Researcher: The target is a transferase, possibly just one domain of it: MIAKTAIIHPNVKLGENVTIEDYCIIGSPFKDFNNEETIIGDNAIIRSHTVIYAGNKIGNNFHTGNKANIRELNTIGNNVSIGTLSVVEHHIIIEDDVRIHTQAFIPEYSVLKKNCWIGPNVAMANAKFPKHPEAKKGLLGPTIEENAKIGANATIMPGLTIGKNSLVGAGSVVTKDVPEGIVVAGNPAQILKTIHY

The starting nanobody is: DVQLVESGGGLVQAGGSLRLSCAASGFSFNTLGEYWGRQAPGKGREWVSFIQPVLGFKAYASSVKGRFTISRDNAKNTLYLQMNNLKPEDTALYYCAKRTVIPFRLRVSWGQGTQVTVSS

Backbone model:
């Protein structure tokens, strides 16, 4: 069911069996928009008040919570979910099976690898020194490697790599890369143990 | 099926005005939006203006904002594009399109187009 209150901009392609709830805005233009196509695959469920900017290339079985905000020019794989009130910026790669829970912030130029899990209220930063004259020069989103899990309310400092199969404990402030298979926690986060699932 | 017929194109001098009409006929399911697109010689198709019928939301491409106005007459099932202060770069074949919902997907129906030529 596609709601009559949905605003679907001209260059949007939708697959089969798509649900778009009330007051969604799909394919919004952005600065320097040049008619980039927006593609959403089959079986999508887009909950009410969600905004998806133009230029997103999204696979099958995409799900959102309510009031998700997805900026422009992202590549999003299959079976991805983006929770209620979460913000996904632009130029982000989200691979298959990624789950982003409620009220997470994913900054531009992040890479979220297959099957990683982003807990509620996780904040990822992209600038160490906001408003510093060179702040924009070093803007890098984190890389969250395959199967990594980020606990609720964690903070990830700019440009870090969170290793494959790692776990960031809830409420942690991560200031350094997390090696593969390692559990970290605390503020600043420290290595607790090696984990194998 | 929906049939869309554009009219109102022609030759006009720069600074002039034209009003395009798009008459719709036939049956369609729920309508989500109507818009005008254009295609200049040797260029790709671009959208120009869009109107969402339920909320009355209107949008314009940056190149035409402030000069073009989209509107609709529901009684006549006709979409309009008022084009003011025309420029040579507005020269193009103008199409109307209608978006409808067909079992959880969108269908887009297009008209044949009407030529607008703006001389300098």

Modeller: All structures and binding outcomes here are computed, and none has been measured experimentally.

Researcher: The first round combines L32→D, R99→S and F104→Y in the binder. Does that help or hurt?

Modeller: It hurts badly in the prediction. Originally, L32 in CDR1 rests against target I2 and K4. In CDR3, R99 hydrogen-bonds to the backbone of target I8 and H9, while F104 touches target M1 and N17 and pairs backbones with V18. The variant cannot be placed reliably on the target, so no single edit can be blamed. The starting design remains the template, the best design so far.

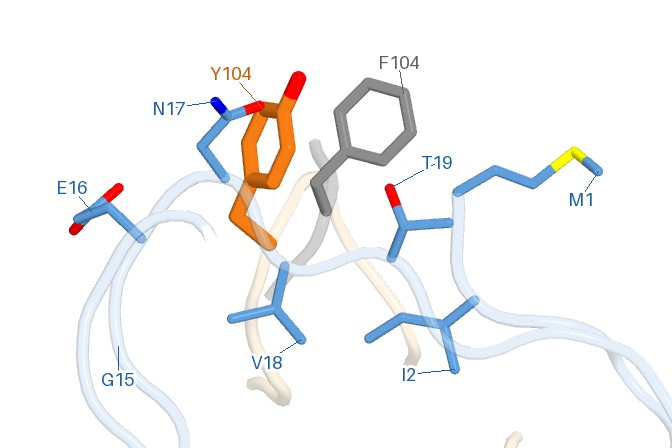
F104→Y is laid onto the earlier pose near target M1, N17 and V18, with the old side chain gray, the new one orange and target residues blue. The close-ups each come from a single predicted structure, whose polar contacts are dashed; a bond that most other predictions lack is treated as absent in the text.

Researcher: Is the F104→N variant predicted to bind more strongly?

Modeller: No, it appears comparable, and the template stays. Asparagine still touches target N17 but leaves M1, and its backbone hydrogen bond moves from target V18 to N17. This suggests the aromatic ring is dispensable.

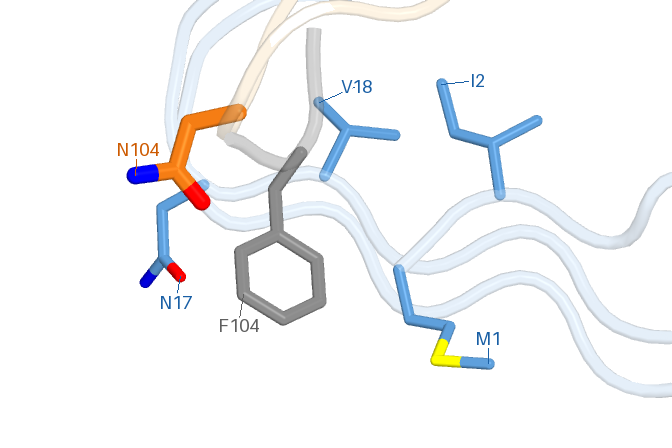
F104→N is shown with target M1, I2, N17 and V18.

Researcher: Is R99→T harmful or helpful to the complex?

Modeller: Neither; it is predicted to be roughly neutral and is not kept. Threonine gives up arginine's hydrogen bonds to the backbone of target I8 and H9 and makes no lasting contact. Perhaps those bonds only just repay the cost of confining a long, charged side chain.

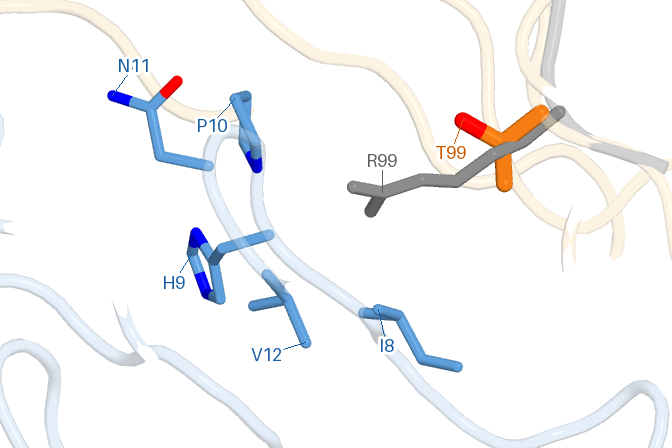
R99→T is shown beside the target stretch from I8 to V12.

Researcher: True or false: F57→Y would boost the binder's affinity.

Modeller: True, predicted affinity rises sharply. This CDR2 ring still lies against target I7 and H9, and its new hydroxyl lets it hydrogen-bond to H9. The binder's framework W47 also gains contact with target P29. The likely benefit is a polar bond added without sacrificing packing. This variant becomes the template.

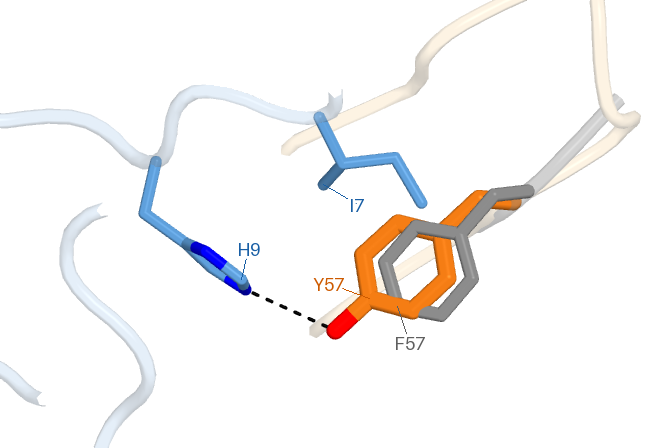
F57→Y is shown with target I7 and H9.

Researcher: Can you tell me whether Q52→H, Y57→F and F104→G together improve or worsen binding?

Modeller: They greatly worsen predicted binding, so the template stands. In CDR2, histidine keeps glutamine's bonds to the backbone of target K4 and A6 and touches I7. Glycine loses the ring's packing on target M1 and N17 but pairs backbones with N17 as well as V18. F57 loses the bond to target H9. Elsewhere, binder W47 trades its contact with target P29 for a hydrogen bond to N35, and binder R99 reaches the backbone of target P10. Undoing the previous round's edit plausibly contributes, though the effects are not separated here.

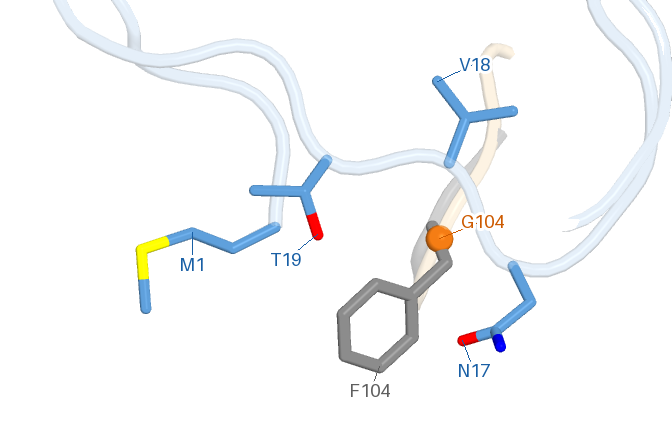
F104→G is shown with target M1, N17, V18 and T19.

Researcher: After S28→D, K58→I and F104→G, does binding go down?

Modeller: No, predicted binding goes up instead, and all three edits enter the template. Binder positions 28 in CDR1 and 58 in CDR2 have no persistent target contact before or after. G104 again replaces ring packing with backbone pairing to target N17 and V18, which glycine's flexibility may ease. Binder R105 now also leans against target E16, and binder W47 gains a backbone hydrogen bond with target N35. The credit belongs to the combination.

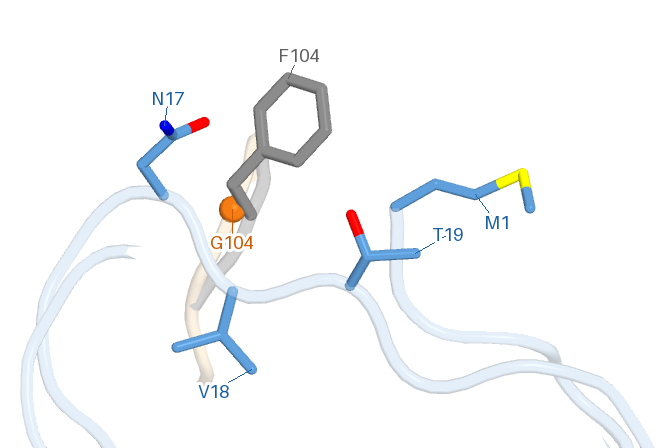
F104→G is shown beside target M1 and the stretch from N17 to T19.

Researcher: Does L55→S help or hurt?

Modeller: It hurts predicted binding and is dropped. This CDR2 leucine covers target T5 and I7, whereas serine only grazes I7. Binder F50 also loses contact with target I8. A small polar side chain probably leaves this largely nonpolar patch too exposed.

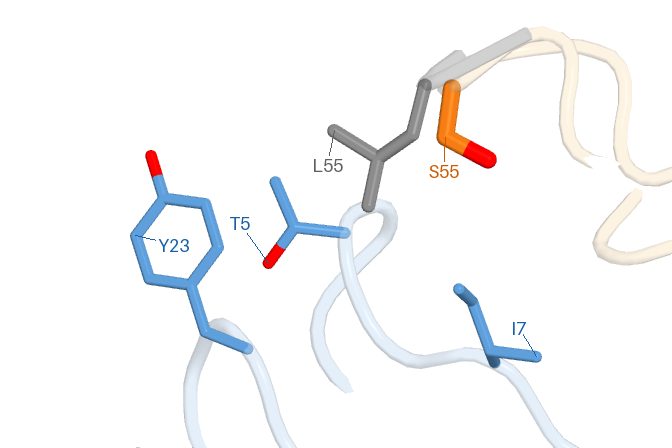
L55→S is shown with target T5, I7 and Y23.

Researcher: Is the variant with Q52→N, L55→I and V101→I predicted to bind more strongly?

Modeller: No, it appears to bind more weakly, so none is kept. Asparagine, shorter than glutamine, holds the backbone of target A6 but loses K4. I55 preserves leucine's contacts with target T5 and I7, and I101 in CDR3 adds target K4 to valine's contact with I2. Binder F50 again leaves target I8. Shorter reach at position 52 is a plausible cause, but this round does not isolate it.

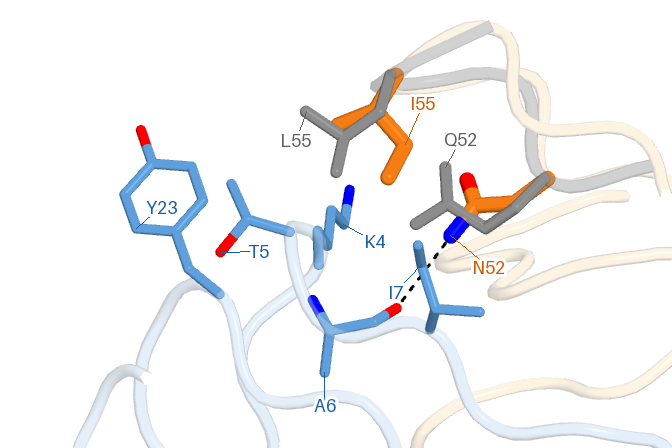
Q52→N and L55→I are shown with target K4 through I7 and Y23.

Researcher: Is Y35→N harmful or helpful?

Modeller: Neither; the modelled effect is roughly neutral, and tyrosine stays. Both residues at this CDR1 position touch target P10, so that contact does not seem to need a large ring.

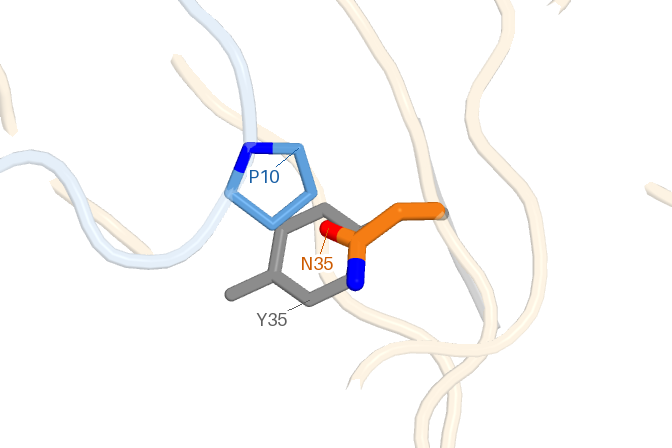
Y35→N is shown with target P10.

Researcher: True or false: R105→T would boost affinity.

Modeller: False; computed affinity stays level, and the template keeps arginine. This CDR3 residue loses its packing and salt bridge with target E16, while threonine hydrogen-bonds to the backbone of target L14 and G15. One kind of polar interaction may be compensating for another.

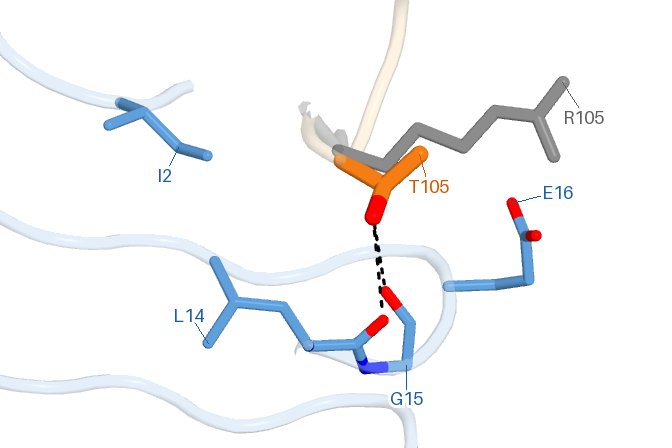
R105→T is shown with target I2, L14, G15 and E16.

Researcher: Can you tell me whether Q52→S improves or worsens binding?

Modeller: It worsens predicted binding and is set aside. Serine loses glutamine's bonds to the backbone of target K4 and A6 and only brushes I7. Binder V54 settles against target T5 and I7, while binder L55 loses I7. This single edit supports the idea that position 52 needs enough length to reach the target backbone.

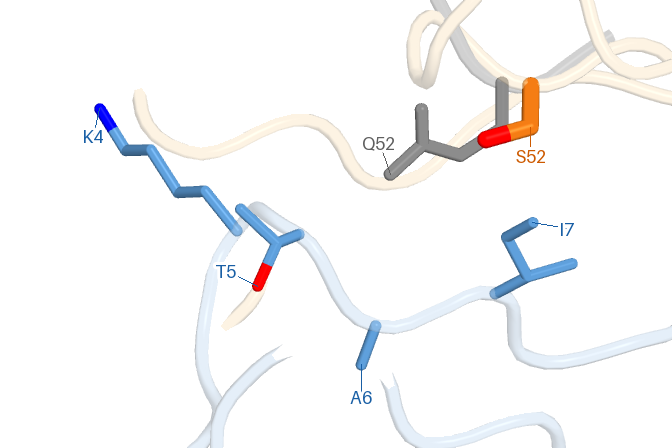
Q52→S is shown with target K4, T5, A6 and I7.

Researcher: After R99→Q, does binding go down?

Modeller: No, it is predicted to go up, and Q99 joins the template. Glutamine keeps the hydrogen bond to the backbone of target I8, but loses arginine's packing there and its bond to H9. Binder F50 also leaves target I8, so the contacts alone don't explain the gain. A neutral amide may be cheaper to bury than arginine while retaining a bond that threonine lacks.

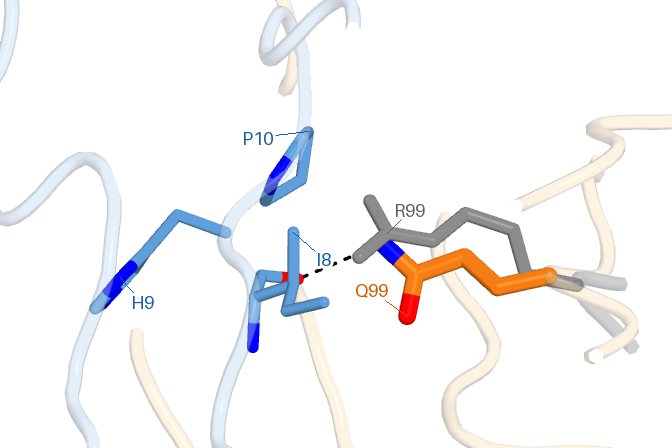
R99→Q is shown with target I8, H9 and P10.

Researcher: Does V101→I alone help or hurt?

Modeller: Neither, in the prediction, so valine stays. Isoleucine keeps the contact with target I2 and extends to K4 without evident benefit. That makes it a less likely cause of the earlier loss alongside Q52→N and L55→I, although the template has since changed.

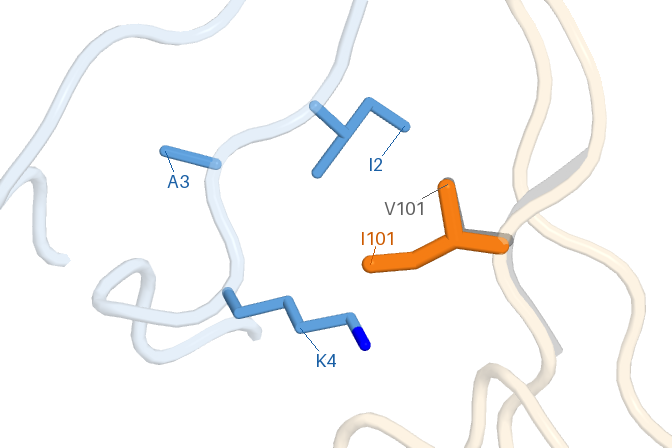
V101→I is shown with target I2, A3 and K4.

Researcher: Is the F50→W variant predicted to bind more strongly?

Modeller: No, it appears to bind far more weakly and is discarded. This CDR2 phenylalanine sits against target H9 and P10. Tryptophan adds target I7 and I8, and binder V54 gains target K4. However, binder W47 loses its contact with target P29 and its backbone hydrogen bond with N35, and binder Q52 comes away from target I7. The larger ring probably disturbs how its neighbours fit.

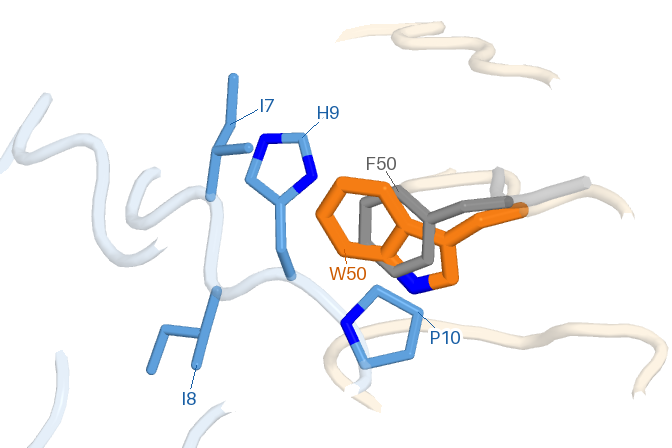
F50→W is shown with target I7, I8, H9 and P10.

Researcher: Is Y57→D harmful or helpful?

Modeller: Harmful, according to the prediction, so tyrosine remains. Aspartate touches target I7 but loses both the packing and the hydrogen bond with H9. Binder F50 shifts from target H9 to I7 and I8, and binder L55 loses target Y23. Taken with the phenylalanine result, this suggests the site favors a ring and a hydroxyl together.

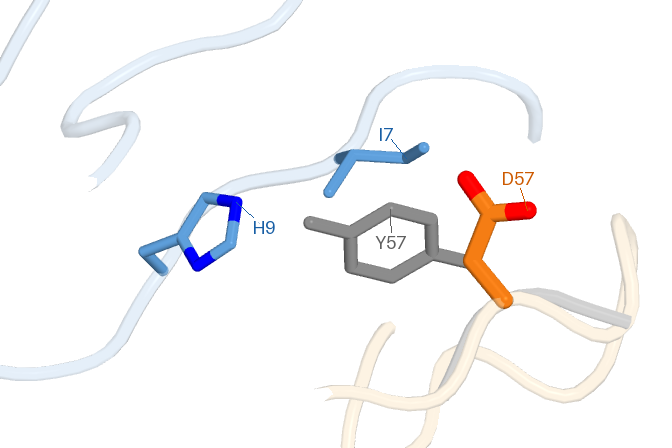
Y57→D is shown with target I7 and H9.

Researcher: Which design is best overall?

Modeller: The template carrying S28→D, F57→Y, K58→I, R99→Q and F104→G. It is predicted to bind far better than the start, with a confidently modelled interface: DVQLVESGGGLVQAGGSLRLSCAASGFDFNTLGEYWGRQAPGKGREWVSFIQPVLGYIAYASSVKGRFTISRDNAKNTLYLQMNNLKPEDTALYYCAKQTVIPGRLRVSWGQGTQVTVSS

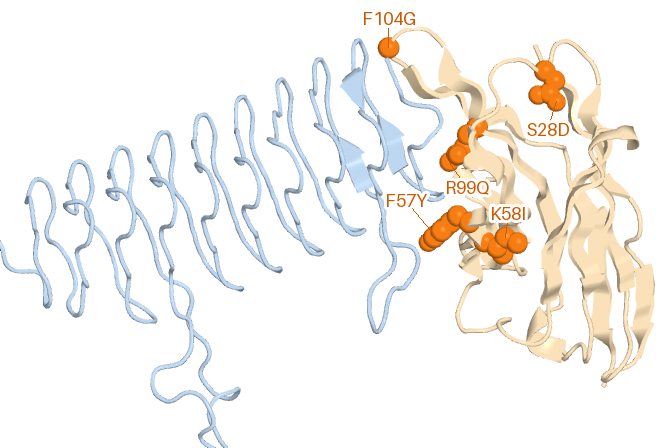
The whole final complex shows the target in pale blue and the binder in pale orange, with side chains that differ from the start as orange spheres.

Researcher: What does this target want from a binder?

Modeller: The predictions favor a close fit along the target's N-terminal loop, from I2 to P10, combining nonpolar packing with hydrogen bonds. On the binder, that means tyrosine at 57 for target I7 and H9, glutamine at 52 for the backbone of target K4 and A6, and glutamine at 99 for the backbone of target I8. It also means a hydrophobic residue such as leucine at 55 over target T5 and I7, and phenylalanine at 50, with framework W47 reaching target P29, F33 and N35.

Binder G104 pairs backbones with target N17 and V18, though its advantage appears only together with binder D28 and I58. Binder positions 35, 101 and 105 tolerate the replacements tried. The predictions disfavor serine at 52 or 55, aspartate or phenylalanine at 57, tryptophan at 50, and the combination of L32→D, R99→S and F104→Y.